An arginine projects from the helical face of the target, a DUF2258 domain-containing protein from Thermogladius, offering a binder both a positive charge and a long stem to lean against. The binder here is an antibody Fv, numbered sequentially along each chain. All the structures and outcomes below are computed, and none has been measured.

Target: MSVVKTGPVRLSGYAIKLRKVVNASVSTALKNRPEVSKKDVQKKVNEVLTNLNRVIYQVLVEKYMAPKDAIVNIELEYELVDTEFKIKNLKVDLYELNTSISEEATAELKKILEIGA

Starting Fv: VH: DVQLQESGPSLVKPSQTLSLTCSVTGDSVTSRGWSWIRKFPGNRLEYMGYVLKGGLTFYNPSLKSRISITRDTSKNQYYLDLNSVTTEDTATYYCANNFLDYWGQGTLVTVSA VL: DIVLTQSPATLSVTPGNSVSLSCRASQSIDKYLHWYQQKSHESPRLLIKFADDLESGIPSRFSGSGSGTDFTLSINSVETEDFGMYFCQQGLEPPLTFGGGTKLEIK

Here is the predicted structure of the unmutated complex.
Amino acid sequence: MSVVKTGPVRLSGYAIKLRKVVNASVSTALKNRPEVSKKDVQKKVNEVLTNLNRVIYQVLVEKYMAPKDAIVNIELEYELVDTEFKIKNLKVDLYELNTSISEEATAELKKILEIGA
Amino acid sequence: DVQLQESGPSLVKPSQTLSLTCSVTGDSVTSRGWSWIRKFPGNRLEYMGYVLKGGLTFYNPSLKSRISITRDTSKNQYYLDLNSVTTEDTATYYCANNFLDYWGQGTLVTVSA
Amino acid sequence: DIVLTQSPATLSVTPGNSVSLSCRASQSIDKYLHWYQQKSHESPRLLIKFADDLESGIPSRFSGSGSGTDFTLSINSVETEDFGMYFCQQGLEPPLTFGGGTKLEIK
């Protein structure tokens, strides 16, 4: 059972980042499993991630109308059994600008640092 | 092995709805995701949309509210409906799985008055 | 939308020679690039997935390379059955898009 996180990335780049972090995690997991075909695992990972990326896009971009420059963090828990790559859990964090808090914090920091008016 | 076959009219009049059927054999229509692709005269391919294994759909924005993709598990088929067609919708229509490694033979649909 | 530009539009070759077909993406698509062959009166056939993964049953004279924005399909020692259209397709993000194609024809 392994967990990977993209960390905060733009919605326009989540699929690329997700593939990178999953491939790195799988590569590490396979170091101790020389009997498992790396090519076969990679083929399965590519198929599973292709489908997952389409579902994520449909939900975030189409259903919830998130802009492509929005920031997301995707956390994926997976299991690797022989050459099978199975998603066990998924968490998606969608970040938005909090204008009210941002403006208040900016004003307070400028006051503390004696910047501007 | 999975096999796909398109069926439907070869001629449709402008403003009508183009309705096509893809018959799936060798697998359940609910066990995979399925796509519709079309090829225009001049060899330009367009990915029209897809349905995921779980039933969620995606439609190319160029087709917006004109397109619908549905499934019928009892007949093991999935469908394309394209509303309000014009002569610009004349194309060869293909059904395929979402990974595009299985394709139907294609069916030419001409939109003409 | 991610635009895929294929070049050349037409490539004339004598059987036995080798060729390379180009596909360029308008933004990075990583390895999410797939290659298809379509002969006259046939459906498209998947040749290569994820830029360089040769599909089962495809002859080894076909190979792919690239990542990011620049991709190449290579055919070593072209055979007469290889003539037809070649398309690239991006699978990174909807709307999924195809390149304009390269026609491979006999010289």

That arginine is Arg54. Residues marked heavy or light, and all substitutions, belong to the antibody; the others are the target's.

## Variant 1: heavy CDR-H3

Heavy N98D is predicted to be advantageous. Both asparagine and aspartate make a backbone hydrogen bond with Arg54, so the contacts don't explain the gain, though a negative charge near an arginine plausibly helps. This becomes the working design.

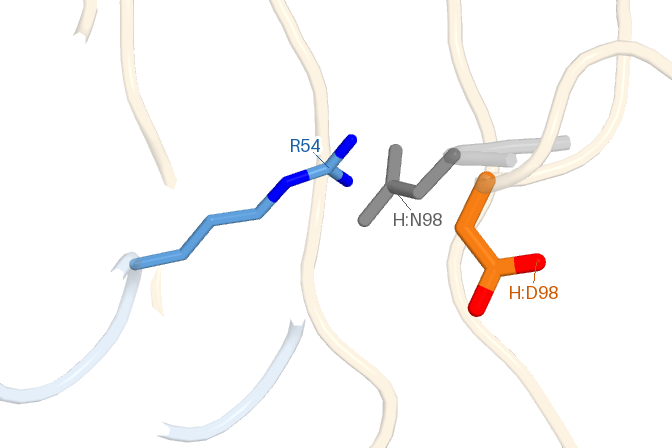
Heavy N98D beside Arg54, with the old side chain gray, the new one orange and the target blue. Dashes in these pictures mark polar contacts in a single prediction; some don't hold up in repeat predictions, and the text doesn't count them.

## Variant 2: heavy 54 and 98, light 94

Heavy G54Q/D98N with light P94D ranks far lower, and no reliable binding arrangement emerges. Heavy Gly54 had no steady contact, heavy Asp98 met Arg54, and light Pro94 rested against Tyr57. The reversion alone would just restore the starting Fv, so the other substitutions probably contribute.

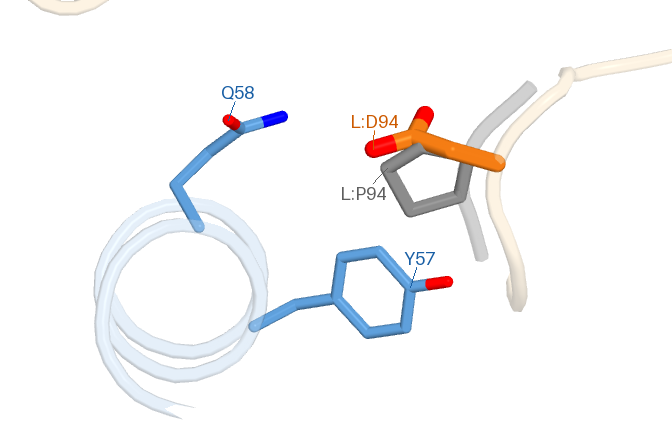
Light P94D near Tyr57 and Gln58.

## Variant 3: light CDR-L2 and CDR-L3

Light D53F/G91M/L96W gives a better predicted binder. Light Phe53 trades a salt bridge with Lys43 for a broader fit against Lys39, Gln42 and Lys43. Light Met91 reaches Thr50, where glycine made no steady contact, and light Trp96 lies against Arg54, which leucine only grazed. Heavy Asp98 loses its hydrogen bond, but the added nonpolar coverage may outweigh that. All three are carried forward, with the credit shared.

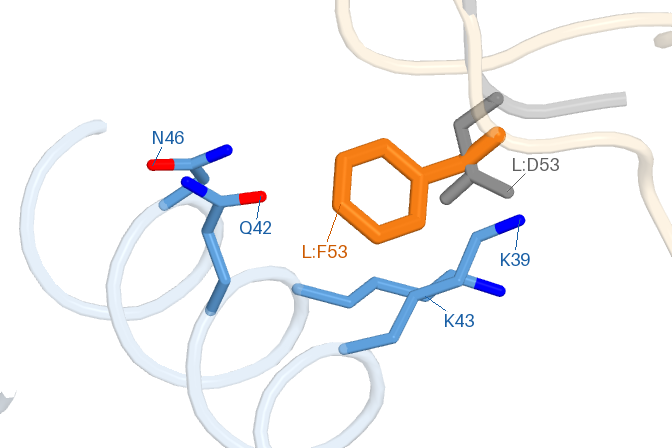
Light D53F with Lys39, Gln42, Lys43 and Asn46.

## Variant 4: heavy 58, light 28 and 92

Heavy F58W with light S28D/L92I scores above the working design. Heavy Trp58 stays against Gln58 and hydrogen-bonds to Glu62, something phenylalanine's ring cannot do. Light Asp28 settles against Ile16 and light Ile92 against Ala15 and Ile16, where their predecessors made only glancing contact. Heavy Asp98 and Phe99 also close in on Arg54. The whole set is kept.

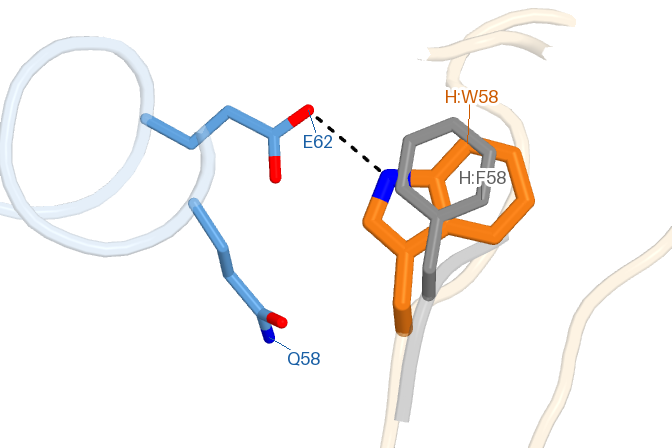
Heavy F58W with Gln58 and Glu62.

## Variant 5: light CDR-L1 and CDR-L3

Light D30M/Y32H/I92E is predicted to be very damaging. Light Met30 gives up aspartate's salt bridge to Arg19, and light Glu92 forms one instead but leaves Ala15. Light His32 hydrogen-bonds to Arg19 and Thr50, losing tyrosine's bond to Asn53. Despite the new polar contacts, a carboxylate beside the nonpolar Ile16 may be costly to desolvate.

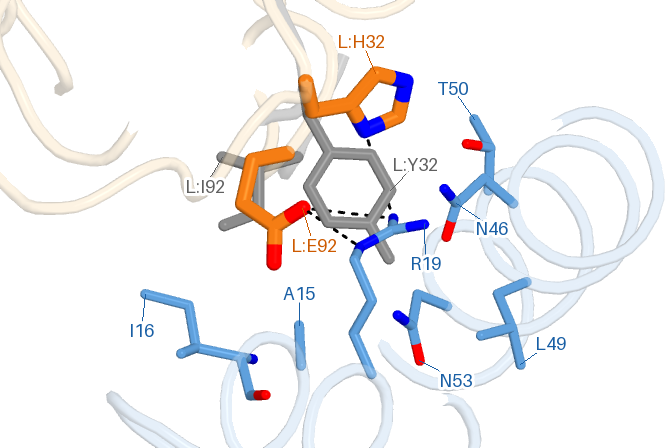
Light Y32H/I92E around Ala15, Ile16, Arg19, Thr50 and Asn53.

## Variant 6: heavy CDR-H3, light 53

With heavy D98E/F99E and light F53E, the design ranks much lower and the Fv shifts on the target. Heavy Glu98 pairs with Lys17 and Lys20, abandoning aspartate's salt bridge to Arg54. Heavy Glu99 and light Glu53 merely brush Lys20 and Ser12, whereas the phenylalanines covered Thr50, Asn51 and Arg54, and the Lys39 to Lys43 patch, respectively. Extra acid seems a poor substitute for these rings, even on a basic surface.

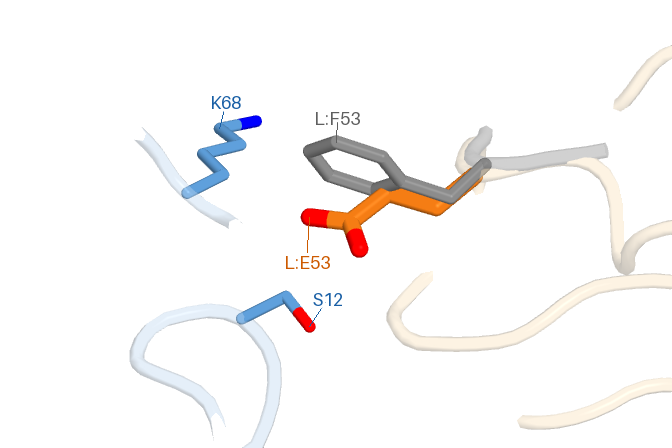
Light F53E near Ser12 and Lys68, with the old binder overlaid on the new pose.

## Variant 7: light CDR-L1

Light Y32I is a poorer predicted binder. Isoleucine keeps Arg19 and picks up Asn46, but loses Thr50 and the hydrogen bond to Asn53. Neighboring light Asp28 and Lys31 also let go of Ile16 and Arg19. This lone substitution suggests that tyrosine's reach and hydroxyl help seat the loop.

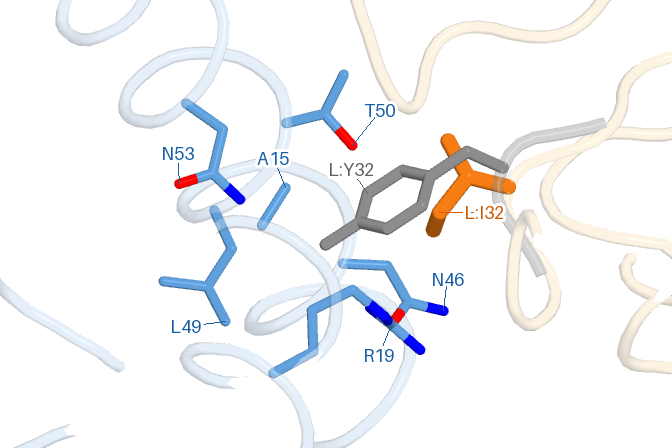
Light Y32I among Arg19, Asn46, Thr50 and Asn53.

## Variant 8: light CDR-L3

Light P94E is predicted to destabilize the complex severely. Proline touches both Arg54 and Tyr57; glutamate keeps only Tyr57, with no salt bridge to the arginine. Heavy Thr57 also loses its backbone hydrogen bond with Gln58. Proline's compact, rigid ring probably suits this spot better than an acid, which would fit variant 2 as well.

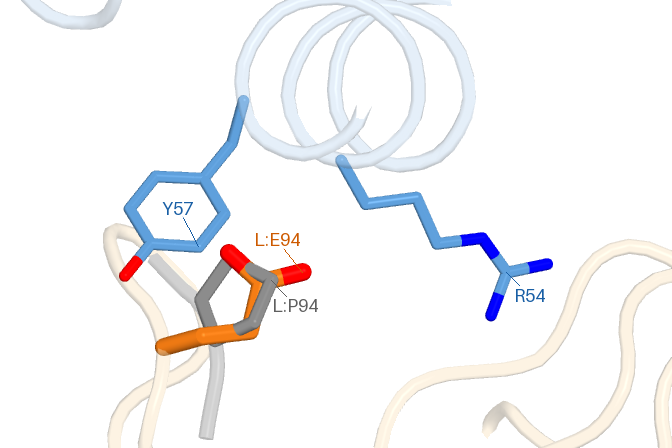
Light P94E beside Arg54 and Tyr57.

## Variant 9: light CDR-L2

Light F53Y is predicted to be tolerated, ranking about level. The ring remains against Lys39 and Lys43, and exchanges Gln42 for contact and a hydrogen bond with Asp40. That bond may only replace one with water. The working design retains phenylalanine.

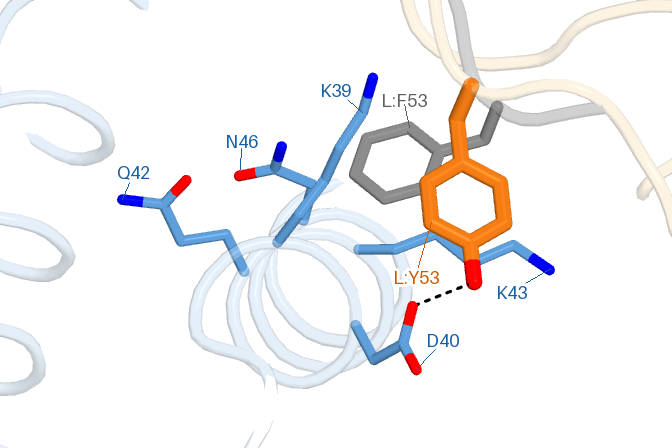
Light F53Y with Lys39, Asp40, Gln42 and Lys43.

## Variant 10: heavy CDR-H2 and CDR-H3

Heavy Y50E/L56V/D98S scores far below the working design. Heavy Glu50 adds a salt bridge where tyrosine simply lay against Arg54, but heavy Ser98 surrenders the existing one, and the shorter heavy Val56 hardly reaches Gln58. Heavy Phe99 and light Pro94 also lose Arg54. Relocating the charge apparently cannot offset the looser fit.

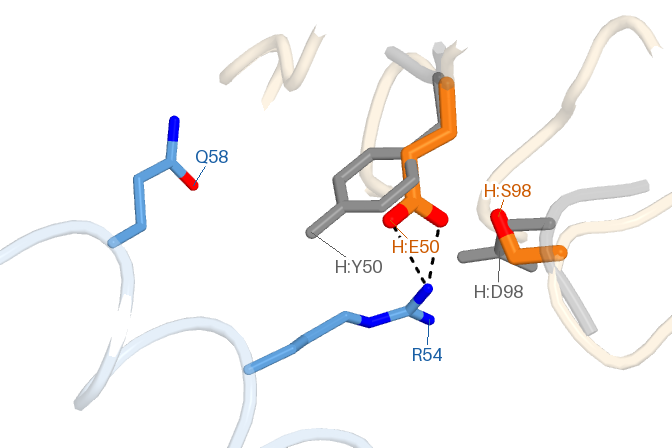
Heavy Y50E/D98S with Arg54 and Gln58.

## Variant 11: heavy 50, light 32 and 93

Heavy Y50D with light Y32T/E93L ranks lower. Heavy Asp50 forms a salt bridge with Arg54 while heavy Asp98 loses its own, perhaps through competition. Light Thr32 holds Arg19 but neither Thr50 nor Asn53. Light Leu93 adds Tyr14 and Ala15 to glutamate's contact with Tyr57, though any benefit is hidden by the combination.

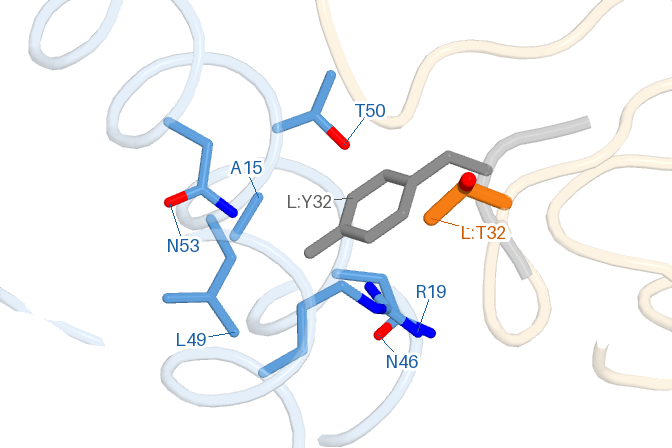
Light Y32T among Arg19, Thr50 and Asn53.

## Variant 12: heavy 50 and 58, light 32

Combining heavy Y50D/W58L with light Y32F is predicted to be damaging. This time heavy Asp50 scarcely meets Arg54. Heavy Leu58 touches Arg54, Tyr57 and Glu62 but cannot keep tryptophan's hydrogen bond. Light Phe32 fits against Arg19, Asn46, Leu49 and Thr50, yet has no hydroxyl for Asn53. The lost hydrogen bonds are plausible costs, though neither is tested alone.

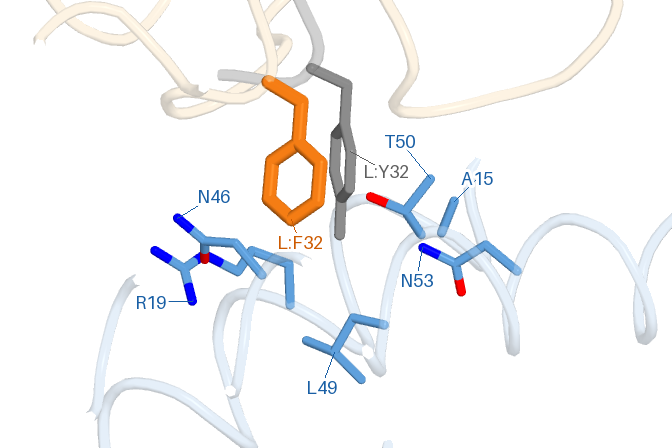
Light Y32F with Arg19, Asn46, Leu49, Thr50 and Asn53.

## Variant 13: light CDR-L3

Light W96P makes a much poorer predicted binder. Tryptophan spans Thr50 and Arg54, while proline has no lasting contact with the target. The hydrogen bonds from heavy Trp58 to Glu62 and light Tyr32 to Asn53 also disappear. Lost bulk and a constrained backbone could both be responsible.

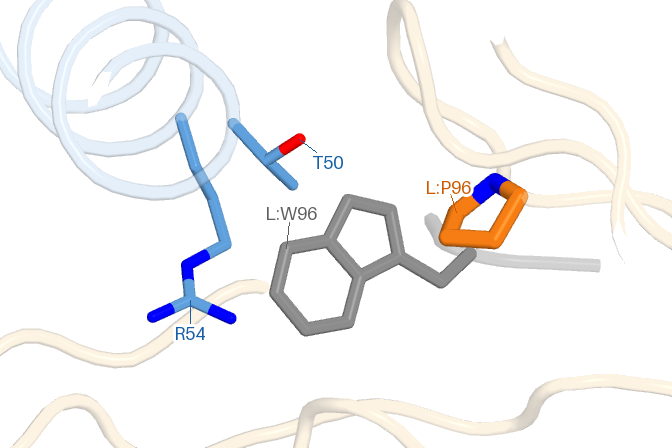
Light W96P beside Thr50 and Arg54.

## Variant 14: heavy CDR-H3, light 32

Heavy D98G/F99Y with light Y32R scores far lower, and the Fv cannot be placed with confidence. Glycine removes the charge paired with Arg54, tyrosine adds a hydroxyl to the ring covering Thr50 and Asn51, and light Arg32 would bring positive charge near Arg19. Any of these might contribute.

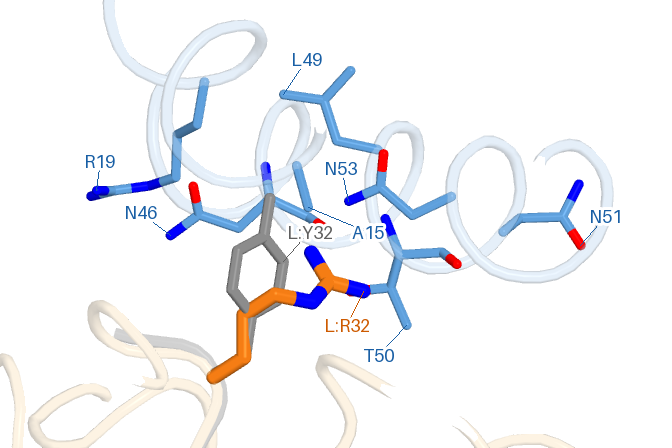
Light Y32R overlaid on the earlier pose, near Arg19, Thr50 and Asn53.

## Variant 15: heavy 98, light 30 and 93

Heavy D98N with light D30Y/E93Q is predicted to be strongly damaging, again leaving the binding arrangement uncertain. The substitutions remove the acids paired with Arg54 and Arg19 and neutralize the one beside Tyr57. Lost charge complementarity is a reasonable inference, consistent with variant 1.

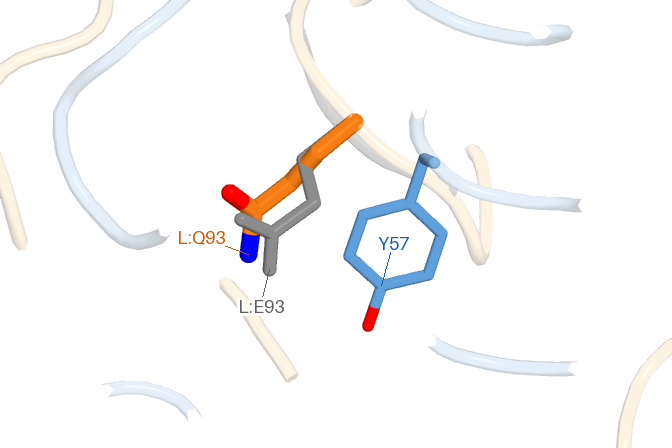
Light E93Q overlaid on the earlier pose, beside Tyr57.

## The resulting design

Variant 4 is the best overall, carrying heavy F58W/N98D and light S28D/D53F/G91M/L92I/L96W. It ranks far above the starting Fv, with a confidently modelled interface.

Final Fv: VH: DVQLQESGPSLVKPSQTLSLTCSVTGDSVTSRGWSWIRKFPGNRLEYMGYVLKGGLTWYNPSLKSRISITRDTSKNQYYLDLNSVTTEDTATYYCANDFLDYWGQGTLVTVSA VL: DIVLTQSPATLSVTPGNSVSLSCRASQDIDKYLHWYQQKSHESPRLLIKFADFLESGIPSRFSGSGSGTDFTLSINSVETEDFGMYFCQQMIEPPWTFGGGTKLEIK

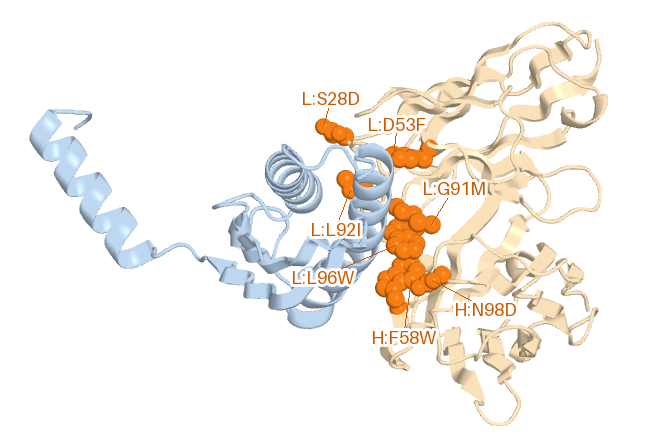
The final complex, with the target pale blue, the binder pale orange and side chains that differ from the start as orange spheres.

## What the target wants

The predictions favor enclosing Arg54 and nearby Thr50 with rings and nonpolar side chains: heavy Tyr50 and Phe99, and light Met91, Pro94 and Trp96. Heavy Asp98 supplies the opposing charge. At Arg19 they favor light Asp30 together with light Tyr32, which also hydrogen-bonds to Asn53.

Toward the edges, the preferred design has light Ile92 against Ala15 and Ile16, heavy Trp58 at Gln58 and Glu62, and phenylalanine or tyrosine at light 53 over the lysine stems. Support is firmest for heavy 98 and light 32, 94 and 96, where single substitutions change the ranking.

The predictions argue against shrinking light Tyr32 or Trp96, removing the acids paired with the arginines, and replacing well-fitted rings with acids just because the target is positively charged nearby.